Designing a minibinder for a Clostridium DUF2922 protein

The site on this DUF2922 domain-containing protein from Clostridium poses a mixed chemical problem. Hydrophobic side chains from a helix, a strand and nearby loops lie among charged residues and polar backbone groups. A binder has to cover the oily surface while compensating the polar groups for any water it displaces.

The target sequence is: MSKTLKLKFSNASGKNVSINIPNISDAVTSDQVKLLTSDIISKAIFTSQGGSLKKVISADLVENKTTNLLQ

The starting design is a helical minibinder of 91 residues: SEEEELEEAVAELMRYIEDGIKKGAGYLLLLGQIVKNIARAAKRKRDLELIRRIRRFIKRATAFVEDDDPSPEEIRRIMREAQRLYEEAEQ

The two are predicted to dock like this:
Amino acid sequence: MSKTLKLKFSNASGKNVSINIPNISDAVTSDQVKLLTSDIISKAIFTSQGGSLKKVISADLVENKTTNLLQ
Amino acid sequence: SEEEELEEAVAELMRYIEDGIKKGAGYLLLLGQIVKNIARAAKRKRDLELIRRIRRFIKRATAFVEDDDPSPEEIRRIMREAQRLYEEAEQ
């Protein structure tokens, strides 16, 4: 079982930009994610064709589950 | 062995990263996760040349983490390098 941290931002053009972080630890905290998303914006870590990232829309943990149906 | 040296280097880097996150460097959460993914993928491949390149990157990343105030360009560069290595290790 693995989890992906899906971050969604809006850019200067008003368009959504997604950043996905695969295989994230179950130990990640909301406070750590808030610090990460804040840094992404304030330090301009990522850019987009529509300009700089301006605000966080969402930050979700998405879980993938694989079940072997032949056993 | 090269694999044991890699594991030791990764463990040391992760300790520095965790300390930086406690001090408010939220961007290190991303770097730490990519480093964990690289280490996981490298164990599967057992490619000694790849492991040596990863160890060199880990040394650069450790120096990067010791910088209290890296520029945005420095942050982008280290993240880009990490992502490229992860993608190669996954091939």
């Amino acid at each position: 079982m693995s989890k992906t941290l899906k971050l969604k931002f809006s850019n200067a053009s008003g368009k959504n930009v997604s950043i996905n972080i695969p295989n994230i630890s179950d130990a990640v905290t909301s406070d750590q994610v808030k610090l990460l998303t804040s840094d992404i914006i304030s330090k301009a870590i990522f850019t987009s064709q529509g300009g700089s990232l301006k605000k966080v829309i969402s930050a979700d943990l998405v879980e993938n589950k694989t079940t072997n149906l032949l056993q | 062995s090269e694999e044991e040296e890699l594991e030791e280097a990764v463990a040391e880097l992760m300790r520095y990263i965790e300390d930086g996150i406690k001090k408010g460097a939220g961007y290190l959460l991303l770097l730490g996760q990519i480093v964990k993914n690289i280490a996981r993928a490298a164990k599967r491949k057992r490619d000694l040349e790849l492991i040596r390149r990863i160890r060199r990157f880990i040394k650069r990343a450790t120096a990067f983490v010791e910088d209290d105030d890296p520029s945005p360009e420095e942050i982008r560069r280290i993240m880009r390098e990490a992502q490229r290595l992860y993608e190669e290790a996954e091939q």

Every structure and every effect on binding described here comes from computational prediction, and none is measured.

At the start, the binder meets the target mainly through helix 2, with further contacts from helices 1 and 4. Each candidate adds one mutation to the working design, meaning the best design so far, and is compared with it.

The first candidate, L30S in helix 2, is predicted to bind far more weakly. Binder Leu30 rests against the target's Ile21 and Phe46, and with serine there the complex has no reliable predicted arrangement. A short, polar side chain probably cannot cover this hydrophobic pair, so leucine stays.

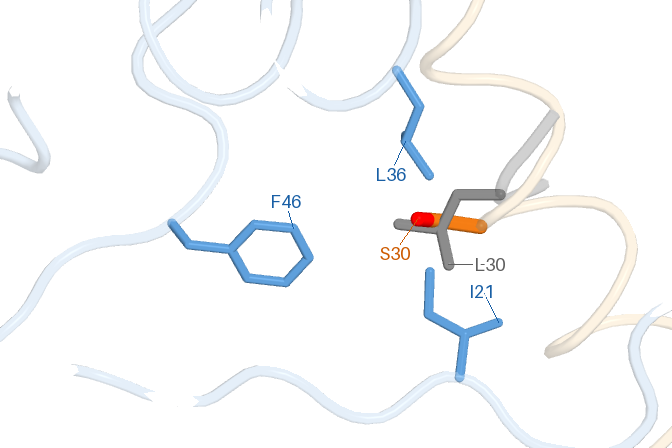
L30S near target Ile21, Leu36 and Phe46, with the old side chain in gray, the new one in orange and target residues in blue. Only one of the repeated predictions is pictured each time, with dashes for its possible hydrogen bonds; the text follows the consensus of the predictions, so the two can differ.

With G24I, in the loop leading into helix 2, the modelled interaction gets much weaker. Binder Gly24 only grazes target Leu35 and Asp39, yet the mutant cannot be placed with confidence. Glycine allows backbone angles that a branched residue resists, so isoleucine may strain the turn or crowd the target helix. The mutation is dropped.

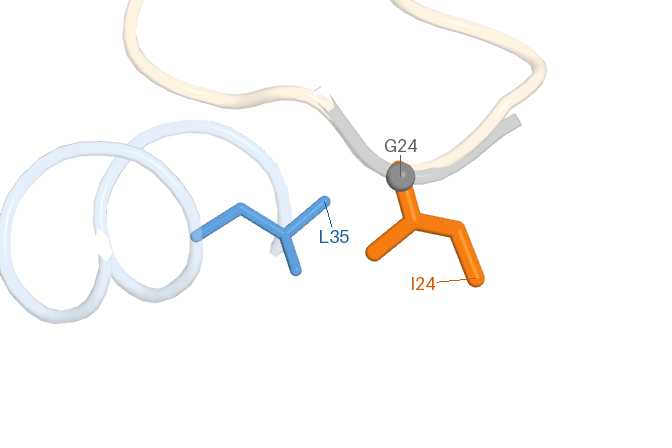
G24I beside target Leu35.

Y27F, in helix 2, leaves predicted binding about the same. Binder Tyr27 makes a backbone hydrogen bond to target Asp39 and lies against Asp39, Lys43 and Ile45. Phenylalanine lacks only the hydroxyl, but the binder adopts a different pose, in which Phe27 touches target Ile19 and Ile21 and forms a backbone-to-backbone hydrogen bond with Asn20. Similar outcomes can therefore hide different interfaces. The working design keeps tyrosine.

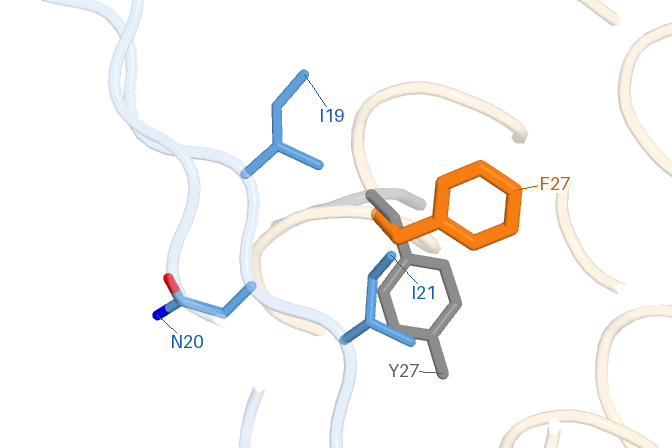
Y27F with target Ile19, Asn20 and Ile21, the old binder superimposed on the new pose.

P72W, in helix 4, is expected to hurt binding. Binder Pro72 sits against target Lys43, whereas the tryptophan version has no dependable pose. The large ring may be hard to accommodate in that spot, and it is not carried forward.

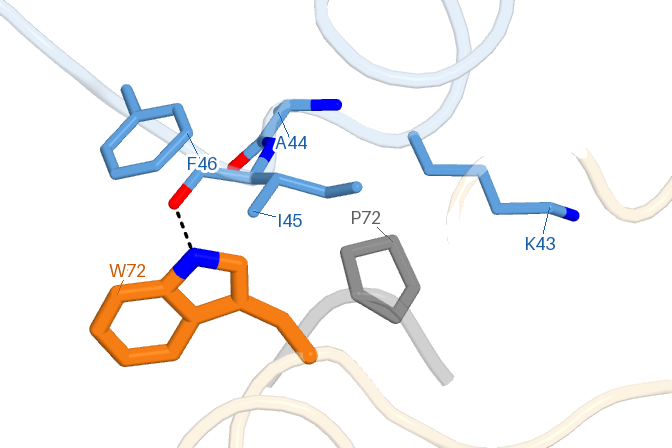
P72W alongside target Lys43, Ala44, Ile45 and Phe46.

For R76D, further along helix 4, predicted binding is weaker. Binder Arg76 hydrogen-bonds to the backbone of target Ala44 and leans on Ile45; after the mutation, the binder's placement is uncertain. Aspartate is much shorter and cannot donate a side-chain hydrogen bond to a backbone carbonyl, which plausibly accounts for the loss. Arginine stays.

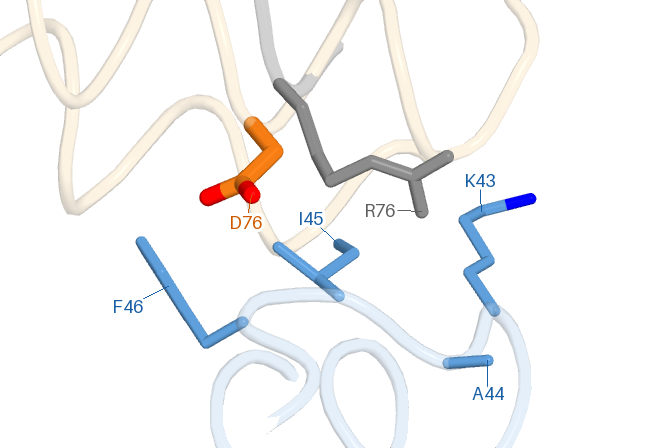
R76D and the target stretch from Lys43 to Phe46.

The next candidate, I38A in helix 2, is predicted to bind more tightly. Neither isoleucine nor alanine makes a lasting contact with the target here, so the contacts do not explain the gain. Alanine favors helices and might alter how the binder's own helices settle together, but that is conjecture. I38A enters the working design.

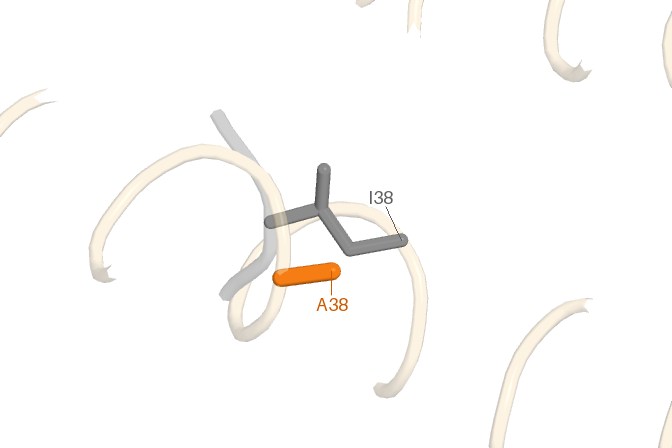
I38A on the binder, with no target residue close enough to draw.

L29G, also in helix 2, makes the modelled interaction far weaker. Binder Leu29 nestles against target Val28, Gln32 and Leu36, and the glycine mutant finds no convincing pose. Glycine removes the whole side chain and tends to loosen a helix, and either effect could contribute. Leucine is retained.

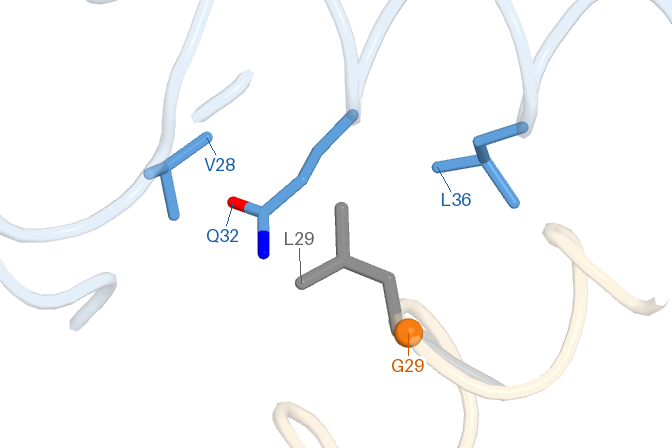
L29G facing target Val28, Gln32 and Leu36.

Predicted binding is much weaker with N37T, in helix 2. Binder Asn37 hydrogen-bonds to the backbone of target Pro22, while threonine merely brushes target Asn23. Both side chains are polar, but threonine is shorter and seems unable to put a donor where the asparagine amide reaches. The candidate is set aside.

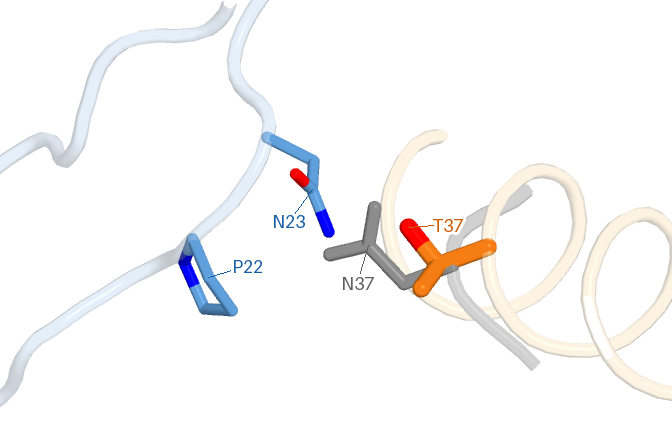
N37T next to target Pro22 and Asn23.

At the same position, N37F is expected to hurt binding badly. Phenylalanine has no side-chain donor for the backbone of target Pro22, and no trustworthy pose emerges. Together with the threonine result, this suggests that a well-placed hydrogen bond matters here more than general polarity or bulk. Binder Asn37 remains.

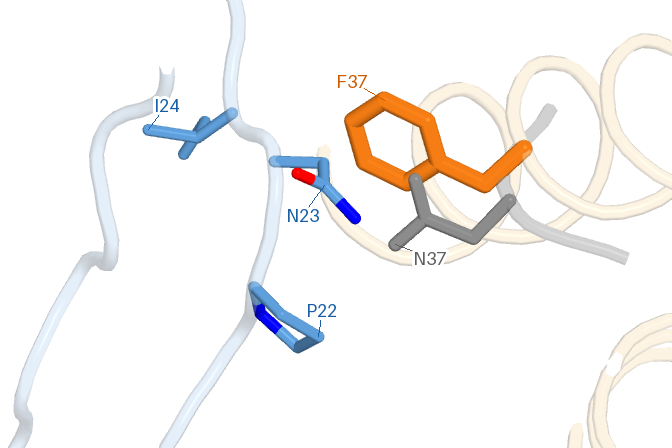
N37F with target Pro22, Asn23 and Ile24.

With P72D, in helix 4, the modelled interaction gets much stronger. In the working design, binder Pro72 makes only glancing contact with target Lys43. Aspartate lies against that lysine and forms a salt bridge with it. Nearby, binder Arg76 moves its hydrogen bond from the backbone of target Ala44 to that of Lys43, and binder Tyr27 and Arg76 both lose their packing against target Ile45. The charge pair probably outweighs these losses, and it is something tryptophan could not offer. P72D joins I38A in the working design.

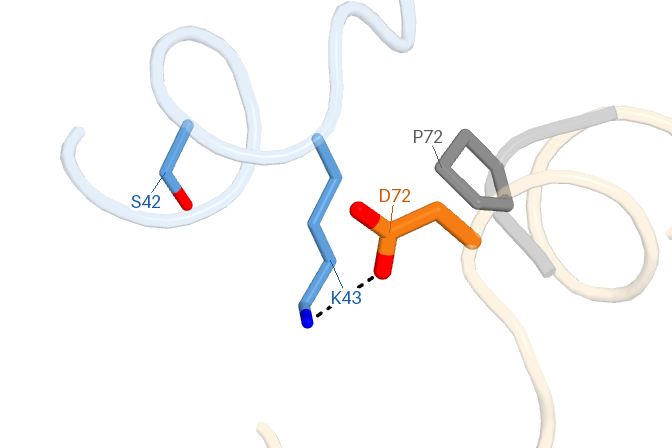
P72D beside target Ser42 and Lys43.

The candidate carrying I21E, in the binder's helix 1, is predicted to bind more weakly. Binder Ile21 presses against target Gln32, which glutamate hardly reaches. Binder Leu29 also loses contact with target Val28, although binder Leu30 picks up target Ile40 and Ile45. The new packing apparently does not repay what is lost, and isoleucine is kept.

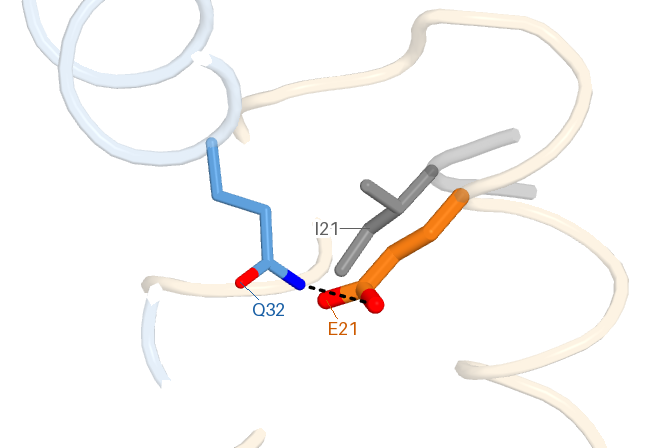
The binder's I21E mutation near target Gln32.

A63R, in helix 3, makes no appreciable difference to predicted binding. Neither residue steadily touches the target, so the added charge has no evident partner there. The working design is unchanged.

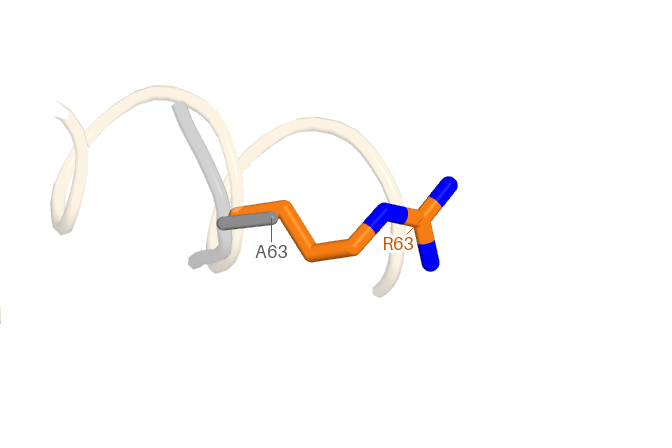
A63R on the binder, with no target residue near enough to show.

G26K, in helix 2, is predicted to bind far more weakly. The backbone of binder Gly26 hydrogen-bonds to target Asp39, and with lysine the binder has no well-defined placement. A positive charge near an aspartate might look attractive, but a backbone hydrogen bond requires a close approach, which a long side chain probably blocks. Glycine stays.

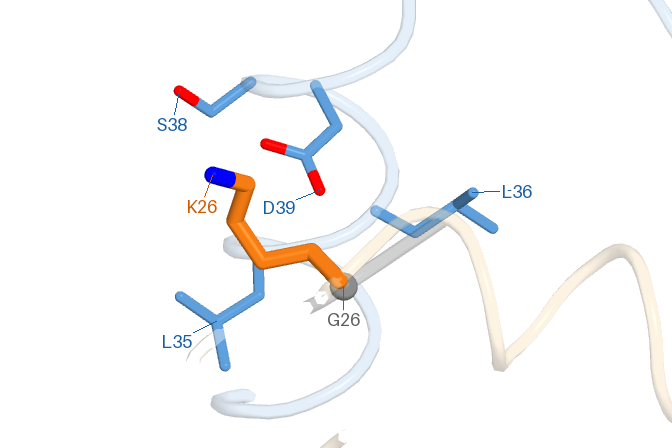
G26K overlaid on the earlier design's pose, with target Leu35, Leu36, Ser38 and Asp39.

L29N, in helix 2, is expected to hurt binding severely. Leucine's contacts with target Val28, Gln32 and Leu36 give way to an uncertain pose. Asparagine restores much of the size that glycine lacked, but it is polar, so the two results point to a need for hydrophobic bulk. Both replacements also suit a helix less well than leucine, which is kept.

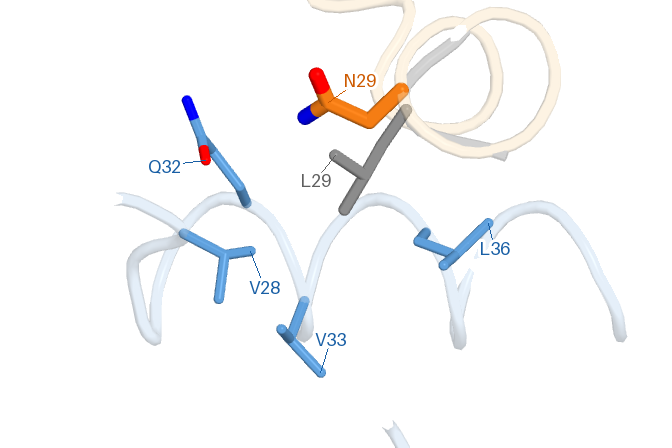
L29N placed on the earlier design's pose, among target Val28, Gln32, Val33 and Leu36.

With K43I, in the binder's helix 2, the modelled interaction stays about as strong. The binder's Lys43, distinct from the target lysine of the same number, has no persistent contact with the target, and isoleucine gains none. The mutation is not adopted.

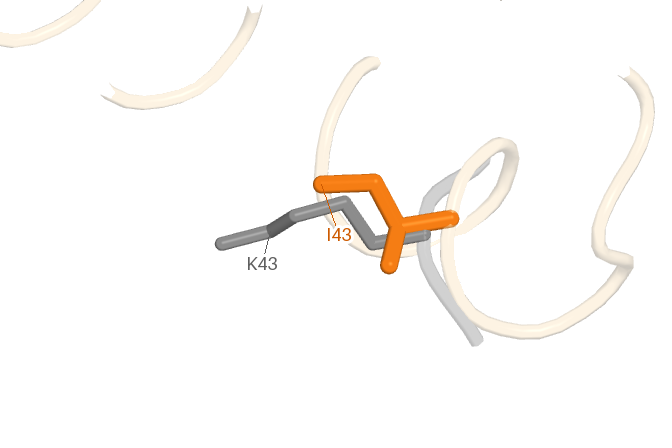
The binder's K43I mutation, with no target residue within drawing range.

Y27N, in helix 2, makes predicted binding much weaker. In the working design, binder Tyr27 lies along target Asp39 and Lys43 while its backbone hydrogen-bonds to Asp39. Asparagine could in principle keep that bond, yet no reliable pose is found. Since phenylalanine is tolerated, albeit in another pose, the large aromatic ring is probably what is missed. Tyrosine remains.

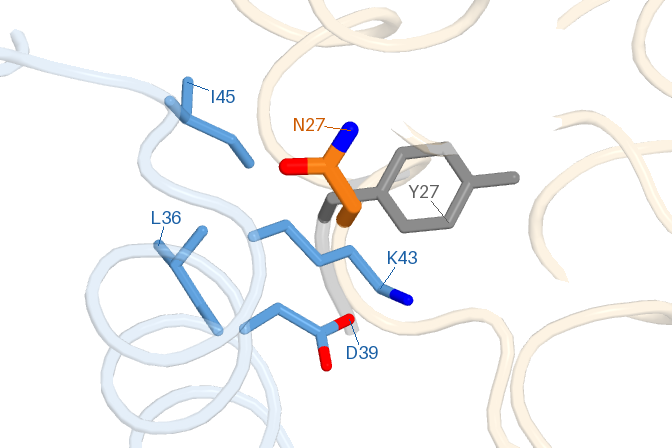
Y27N superimposed on the earlier design's pose, with target Leu36, Asp39, Lys43 and Ile45.

E8R, in helix 1, is expected neither to help nor to hurt appreciably. It reverses a charge, but neither side chain has a stable contact with the target, which fits the lack of change. Glutamate is kept.

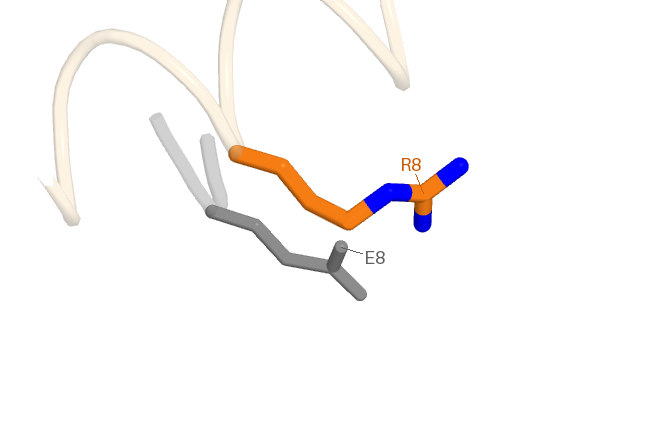
E8R on the binder, with no target residue close enough to appear.

The best design overall carries I38A and P72D. It is predicted to bind far more tightly than the starting design, and its interface is modelled with confidence.

Its sequence is: SEEEELEEAVAELMRYIEDGIKKGAGYLLLLGQIVKNAARAAKRKRDLELIRRIRRFIKRATAFVEDDDPSDEEIRRIMREAQRLYEEAEQ

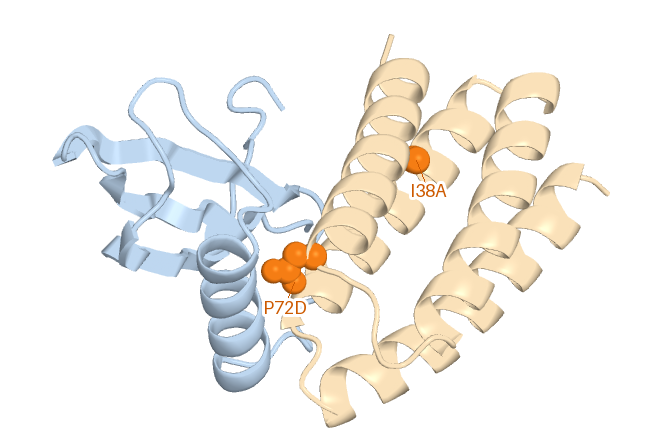
The whole final complex, with the target in pale blue, the binder in pale orange and the side chains changed by I38A and P72D as orange spheres.

For this target, the predictions favor a helix that lays hydrophobic side chains across the site. Binder Leu29 covers target Val28, Gln32 and Leu36, while binder Leu30 covers target Ile21, Leu36 and Phe46. Binder Ile21 extends the packing at target Gln32, and an aromatic ring is preferred at binder position 27. Polar contacts seem to depend on exact reach: glycine at binder position 26 lets the backbone approach target Asp39, and binder Asn37 hydrogen-bonds to the target's Pro22 backbone and to Asn23.

On helix 4, the predictions favor aspartate at binder position 72 to pair with target Lys43, and arginine at position 76 to reach the target backbone nearby. Alanine is favored at binder position 38, for reasons the contacts do not reveal. Binder Gln33, Arg40, Ile75 and Met79 also touch the target in the final model, but no candidate tests them.

The binder changes that the predictions argue against are small or polar replacements for Leu29 and Leu30, large side chains in place of Gly24 and Gly26, acidic residues at 21 and 76, asparagine at 27, threonine or phenylalanine at 37, and tryptophan at 72. The mutations tried at binder positions 8, 43 and 63, which make no lasting contact with the target, leave predicted binding about where it is.